Student: The target is a phasin domain-containing protein from Gammaproteobacteria, with this sequence: MANAKESIEMINEFNTTGYDSFRQLTDISLKTWNQVMEAQINTVSSLMNTSMEQLKLVSEAKDYHEVVRGQMDLTRKLGEELMTKTREAVEMSQKTGEEVRSWYESNLATANEQISKVAEKAA

The starting minibinder is: GFLGSLLEIVEDNWEKLEELEENPDEDDGREKLKEILADFVSRLKKAVKDNVEDQASFASSHQ

Co-folded model of the target and the binder:
Amino acid sequence: MANAKESIEMINEFNTTGYDSFRQLTDISLKTWNQVMEAQINTVSSLMNTSMEQLKLVSEAKDYHEVVRGQMDLTRKLGEELMTKTREAVEMSQKTGEEVRSWYESNLATANEQISKVAEKAA
Amino acid sequence: GFLGSLLEIVEDNWEKLEELEENPDEDDGREKLKEILADFVSRLKKAVKDNVEDQASFASSHQ
């Protein structure tokens, strides 16, 4: 009687731990997705603003070659900003990797604790 | 990915501007410059639209 009830409780606790681990992984993945999207949206906003400045220069310029050189300078600034945003995205990926590893280590410790509980009761 | 597409658009635009800087015909050059910038803005808008559609597909997909 007591052994059957204890076994059911251990199985339920093990299943609940597995569910919590899956939910935590899902939360980490969602956080990473949101961070990547935000970085991309910020980069696009910078590109659109610079593009509109380039269009204004074409409409306002008196010297054609000055317009071309101005456009090249703005395009260079845009490329540099994209490289900066790419570096920031890489840094976020590294931070996310650390969070996934921490999640794994936590869940491994939890699983070992559950196994130890089962082993103690079987003894 | 999205940033890779943006970098390609910027690189292509730079190359077109470099070629245009050598054009001695001011009227032709201004017309081509407008076309280059309009294409640049159009490609940026398309890249944003495609990224938004990927987000919407991700959110509304039924699996």
């Amino acid at each position: 009687m007591a052994n059957a009830k204890e076994s059911i409780e251990m199985i339920n606790e093990f299943n609940t731990t597995g569910y919590d681990s899956f939910r935590q992984l899902t939360d980490i993945s969602l956080k990473t997705w949101n961070q990547v999207m935000e970085a991309q949206i910020n980069t696009v906003s910078s590109l659109m603003n610079t593009s509109m400045e380039q269009l204004k220069l074409v409409s306002e310029a008196k010297d054609y070659h000055e317009v071309v050189r101005g456009q090249m300078d703005l395009t260079r600034k845009l490329g540099e900003e994209l490289m900066t945003k790419t570096r920031e995205a890489v840094e976020m990926s590294q931070k996310t990797g650390e969070e996934v590893r921490s999640w794994y280590e936590s869940n491994l410790a939890t699983a070992n604790e559950q196994i130890s509980k089962v082993a103690e009761k079987a003894a | 990915g999205f940033l890779g597409s943006l970098l390609e658009i910027v690189e292509d635009n730079w190359e077109k501007l470099e070629e245009l800087e050598e054009n001695p015909d001011e009227d032709d050059g201004r017309e081509k410059l407008k076309e280059i910038l309009a294409d640049f803005v159009s490609r940026l808008k398309k890249a944003v639209k495609d990224n938004v559609e990927d987000q919407a597909s991700f959110a509304s997909s039924h699996q």

How does it sit on the target?

Tutor: Its two helices lie against a helical, largely hydrophobic surface. In helix 1, L6, L7 and V10 gather around target L82, N13 hydrogen-bonds to target T75, and W14 and L17 cover target M72. Helix 2 runs from target Y64, past V58 and V44, to W33, which meets binder F58. Every structure and binding outcome here is a computational prediction, not a measurement.

Student: What does the first trial, L to M at position 37 in helix 2, do?

Tutor: Predicted affinity rises, and this becomes the running best. Methionine keeps leucine's target partners, Q54, L55, V58 and Q71, so the contacts offer no clear explanation. Its flexible, unbranched chain may fit among them more easily.

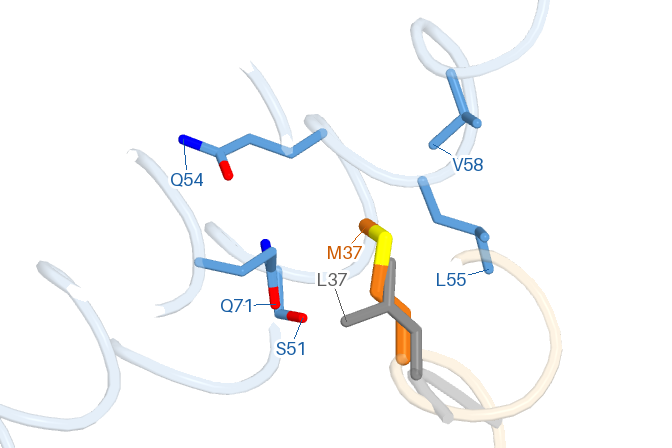
L to M at position 37, with the old side chain gray, the new one orange, and target S51, Q54, L55, V58 and Q71 blue. Here and below, any dashes link polar atoms that lie close in one sampled model; the text follows the consensus of the predictions, so the two can differ.

Student: And M to F at position 37?

Tutor: That gives a poorer predicted binder, so methionine stays. Phenylalanine holds on to target L55 but loses Q54, V58 and Q71. A rigid ring probably cannot follow this surface as an aliphatic chain does.

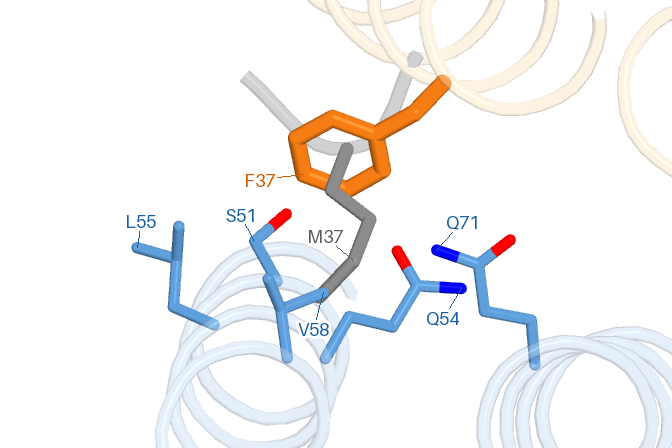
M to F at position 37, with target S51, Q54, L55, V58 and Q71.

Student: What about N to M at position 51, farther along helix 2?

Tutor: Predicted affinity rises sharply, and the change is carried forward. Asparagine only grazes target M37 and I41, whereas methionine rests against target Q40. The binder shifts, bringing its F2, L3 and L6 against target T43, K85 and L47, respectively. A longer nonpolar side chain seems to favor a different seating of the whole binder.

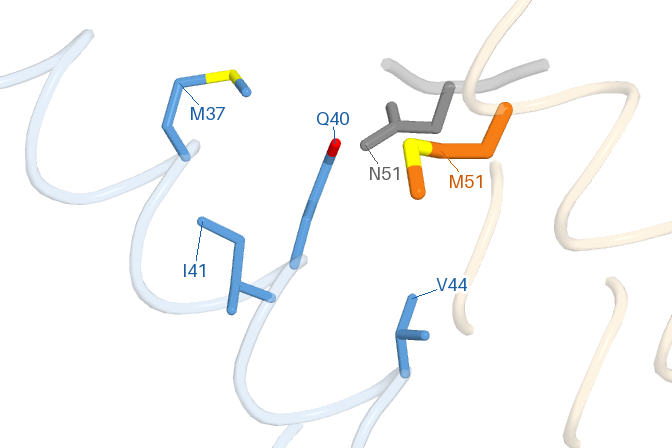
N to M at position 51, with target M37, Q40, I41 and V44.

Student: The next trial combines L to A at position 3, L to F at position 17 and E to Q at position 26. How does it fare?

Tutor: The set is predicted to be strongly deleterious and is dropped. In the running best, L3 touches target K85, L17 meets target Q71 and M72, and E26 lies against target Y64 and hydrogen-bonds to H65. The variant cannot be placed reliably, so its contacts are unknown, and no single change can be blamed.

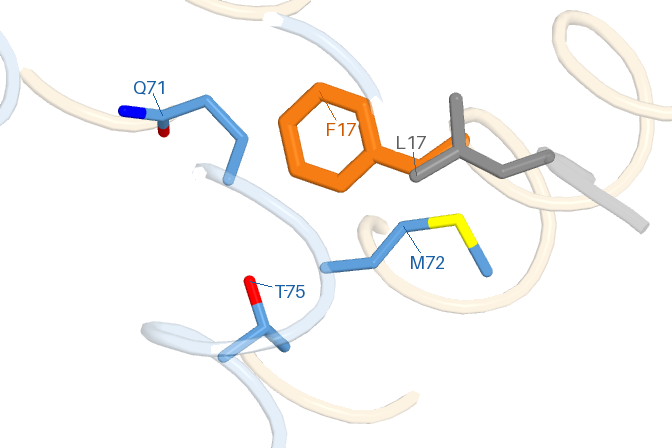
L to F at position 17, with target Q71, M72 and T75.

Student: What happens with W to E at position 14, in helix 1?

Tutor: It is predicted to destabilize the complex greatly, so tryptophan stays. Glutamate forms a salt bridge with target R76 but gives up the ring's packing against target M72 and T75. The charge pair apparently cannot repay the loss of that broad surface.

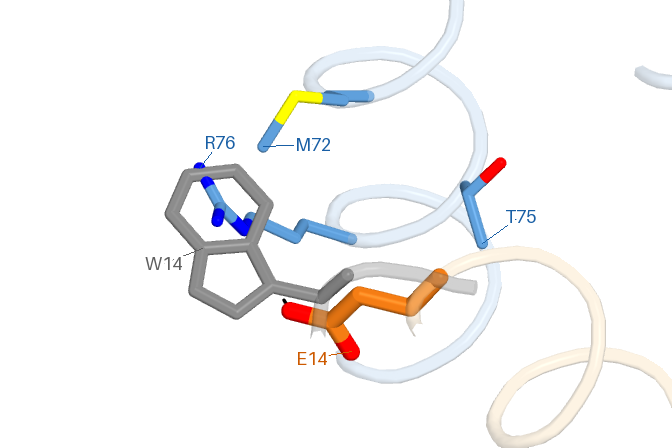
W to E at position 14, with target M72, T75 and R76.

Student: And F to S at position 58, near the binder's end?

Tutor: Predicted affinity falls steeply, and phenylalanine is retained. Its ring lies against target W33, while small, polar serine finds no lasting partner. The binder also moves, and helix 1 loses its contacts with target T43, K85 and L47. The aromatic pair may therefore anchor more than its own neighborhood.

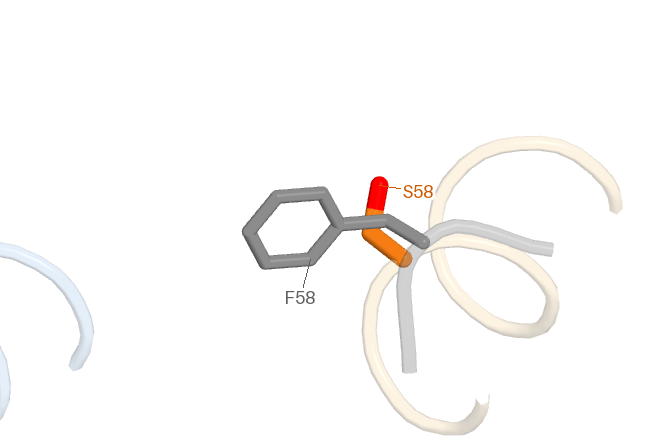
F to S at position 58, with the old binder laid onto the new pose and no target residue near enough to draw.

Student: How about L to P at position 44, within helix 2?

Tutor: It is predicted to be neutral, and the running best keeps leucine. Leucine only brushes target L47 and L78, while proline packs against L47. Elsewhere, binder N13 loses its hydrogen bond to target T75, which binder L17 and F40 now touch. Proline usually strains a helix, so the new packing may be offsetting a cost.

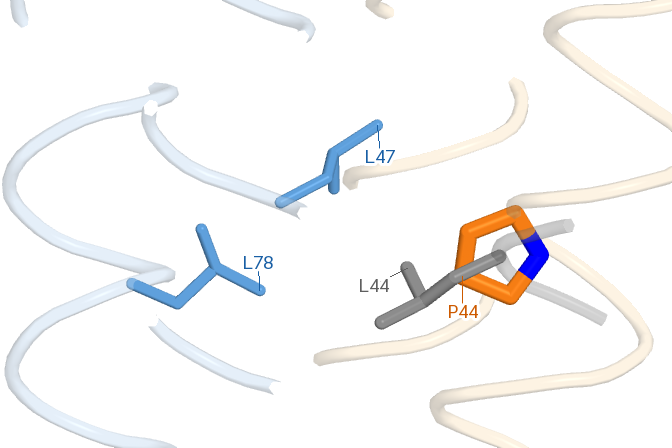
L to P at position 44, with target L47 and L78.

Student: What does M to Q at position 51 do?

Tutor: It makes a much poorer predicted binder, so methionine remains. Glutamine sits against target M37 and I41 instead of Q40, and the binder shifts, losing the helix 1 contacts that came with methionine. Since glutamine is similar in length, nonpolar character probably matters here more than reach alone.

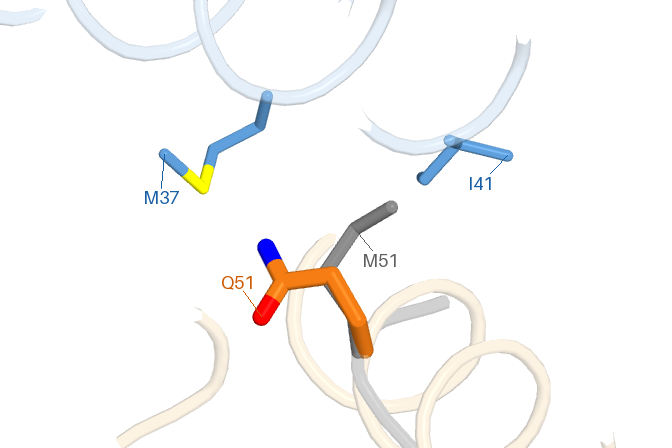
M to Q at position 51, with target M37 and I41 and the old binder laid onto the new pose.

Student: What about N to D at position 13, L to V at position 17 and L to F at position 33 together?

Tutor: Predicted affinity falls a long way, and none is kept. Beforehand, N13 hydrogen-bonds to target T75, L17 meets target Q71 and M72, and L33 nestles among target Y64, V67 and V68. No dependable arrangement emerges for the variant, so the added charge and the altered shapes all remain suspects.

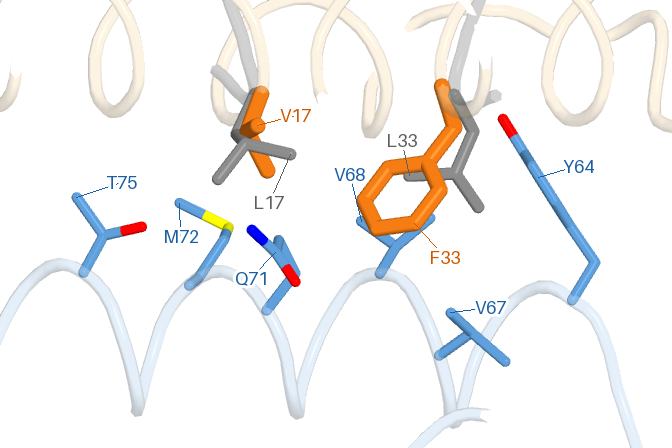
L to F at position 33 and L to V at position 17, laid onto the earlier pose, with target Y64, V67, V68, Q71, M72 and T75.

Student: Suppose L to F at position 33 comes with V to N at position 48 and F to K at position 58?

Tutor: This combination is predicted to be highly deleterious, and the running best stands. In a shifted pose, F33 leaves target Y64 and adds Q54, V58 and Q71. N48 keeps valine's contact with target V44 and hydrogen-bonds to target S45 and the backbone of I41. K58, however, loses target W33. That echoes the serine variant, though this trial cannot isolate the cause.

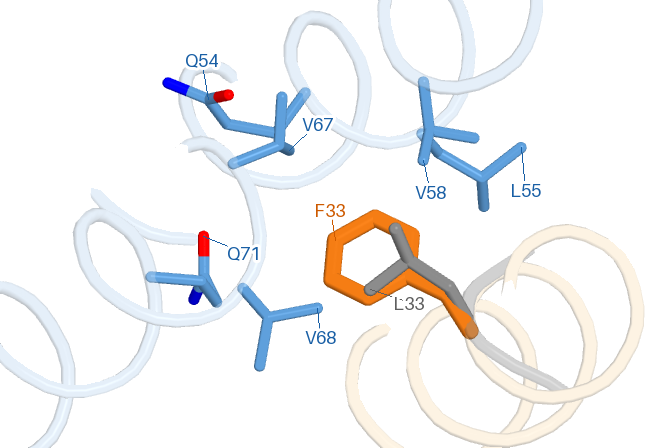
L to F at position 33, with target Q54, V58, V67, V68 and Q71 and the old binder laid onto the new pose.

Student: And L to Y at position 44?

Tutor: Tyrosine is predicted to destabilize the complex severely and is discarded. Leucine's light touch on target L47 and L78 might suggest spare room, yet the variant has no trustworthy placement. Since the smaller proline is tolerated, tyrosine's bulk or its hydroxyl may be the difficulty.

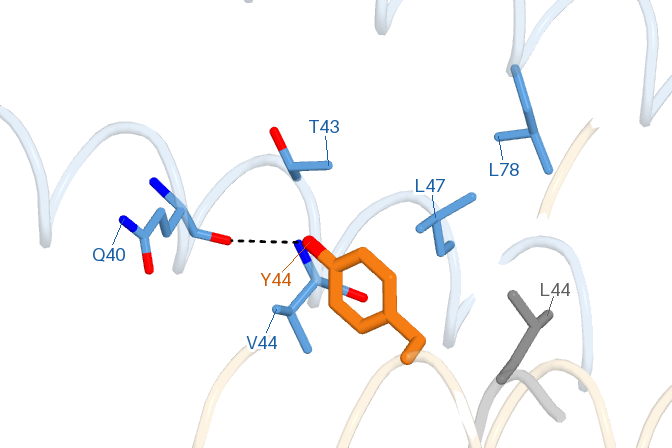
L to Y at position 44, with target Q40, T43, V44, L47 and L78.

Student: What comes of G to A at position 4, V to Q at position 41 and Q to N at position 55?

Tutor: Together they are predicted to be beneficial, and all three enter the running best. Valine scarcely reaches target Q54, whereas Q41 packs against target S51 and Q54 and hydrogen-bonds to both. Position 55 keeps its hydrogen bond to target Q40. Position 4 has no stable target contact either way, though alanine generally favors a helix. The new hydrogen bonds are a plausible explanation, but the credit belongs to the set.

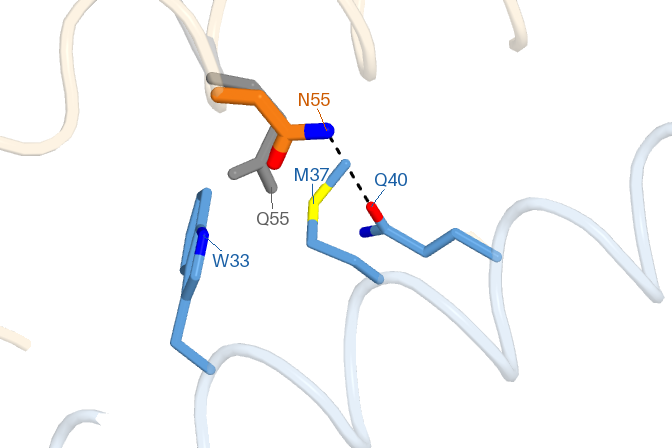
Q to N at position 55, with target W33, M37 and Q40.

Student: What about Q to N at position 41?

Tutor: Predicted affinity is about unchanged, so glutamine stays. The shorter amide still hydrogen-bonds to target Q54 but loses S51, and binder F40 takes over from binder M37 in packing against Q54. This suggests that the bond to target S51 is dispensable.

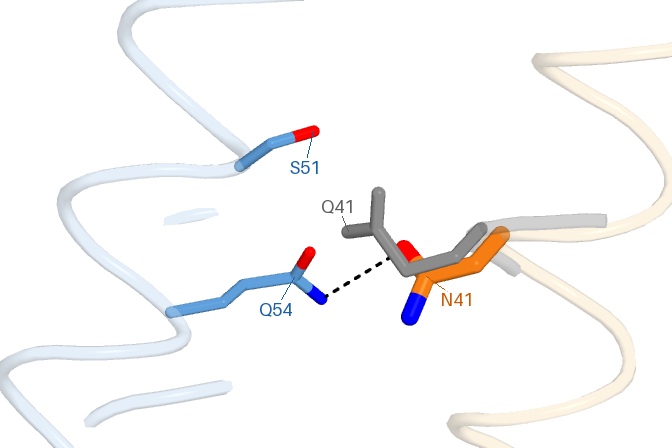
Q to N at position 41, with target S51 and Q54.

Student: In helix 1, how do L to E at position 3, L to N at position 6 and L to F at position 20 fare?

Tutor: The result is a far poorer predicted binder and is set aside. The pose moves, and E3 trades leucine's packing against target K85 and T86 for a faint touch on V36 and Q40. N6 keeps target L82 but loses L47, while F20 meets target Y64 and V68 more fully than leucine does. Replacing leucines with polar residues may cost more than the ring adds, but the effects cannot be separated.

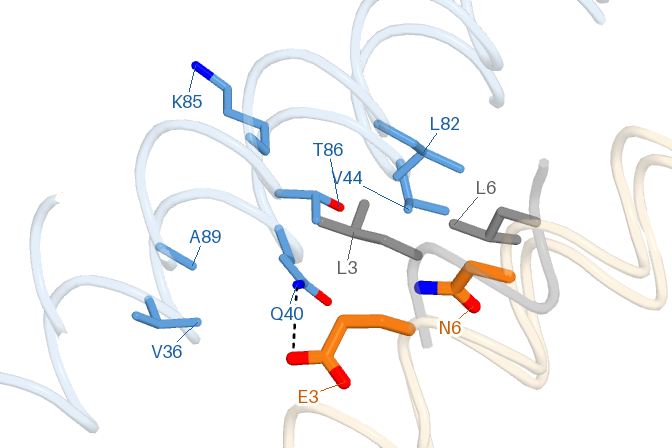
L to E at position 3 and L to N at position 6, with target V36, Q40, L82, K85 and T86.

Student: And L to F at position 7, E to K at position 21 and L to V at position 33?

Tutor: Predicted affinity falls sharply, leaving the running best as it is. F7 still meets target L82 and M83, and K21 still meets target M72. The shorter V33 keeps target Y64 and V67 but loses V68, and binder L3 comes away from target K85 and T86. Looser packing or the charge reversal could contribute, but neither is tested alone.

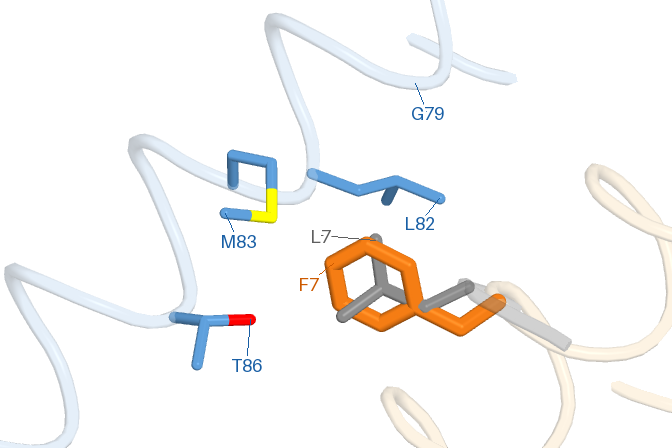
L to F at position 7, with target G79, L82, M83 and T86.

Student: What does L to F at position 6 do by itself?

Tutor: It is predicted to be strongly deleterious, so leucine stays. Both side chains touch target L47 and L82, but with phenylalanine the binder shifts, losing F2's contact with target T43, L3's with target K85 and E26's hydrogen bond to target H65. The larger ring probably unseats the binder, and new contacts around target Y64 and V68 seem not to compensate.

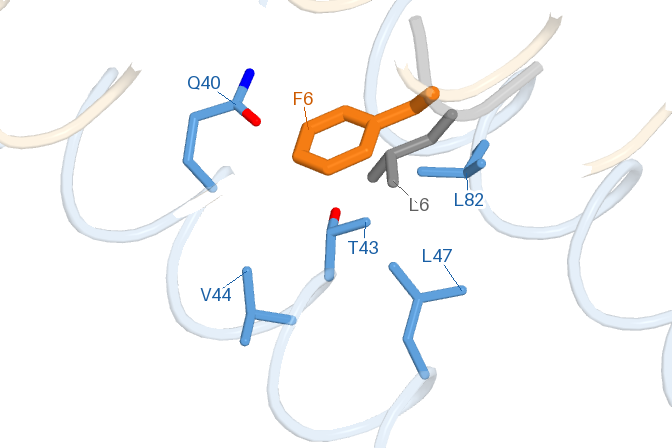
L to F at position 6, with target Q40, T43, V44, L47 and L82.

Student: Which design is best overall?

Tutor: The one carrying G to A at position 4, L to M at position 37, V to Q at position 41, N to M at position 51 and Q to N at position 55. It is a far better predicted binder than the start, with a confidently modelled interface. Its sequence is: GFLASLLEIVEDNWEKLEELEENPDEDDGREKLKEIMADFQSRLKKAVKDMVEDNASFASSHQ

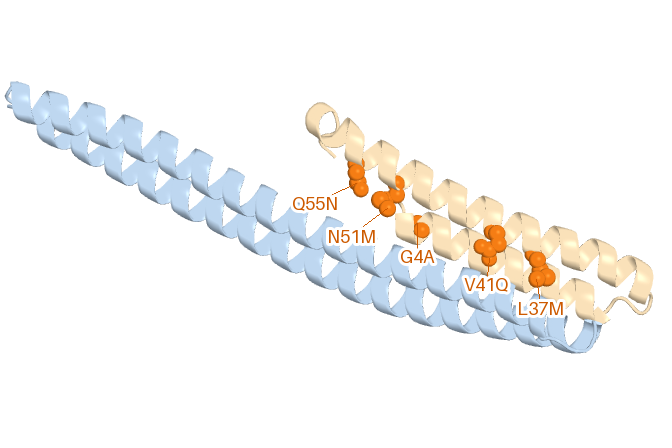
The final complex, with the target pale blue, the binder pale orange and the side chains that differ from the start as orange spheres.

Student: So what does this target want from a binder?

Tutor: The predictions favor well-fitted hydrophobic side chains along both helices. Single changes support leucine at position 6 against target L47 and L82, tryptophan at 14 over target M72 and T75, methionine at 37 near target V58 and Q71, methionine at 51 against target Q40, and phenylalanine at 58 on target W33. With less certainty, they favor an amide at 41 bonding to target Q54 and keeping the leucines at 3, 7, 17 and 33. They disfavor aromatic rings at 6, 37 and 44, and the polar or charged replacements tried at 14, 51 and 58, even where a new salt bridge forms.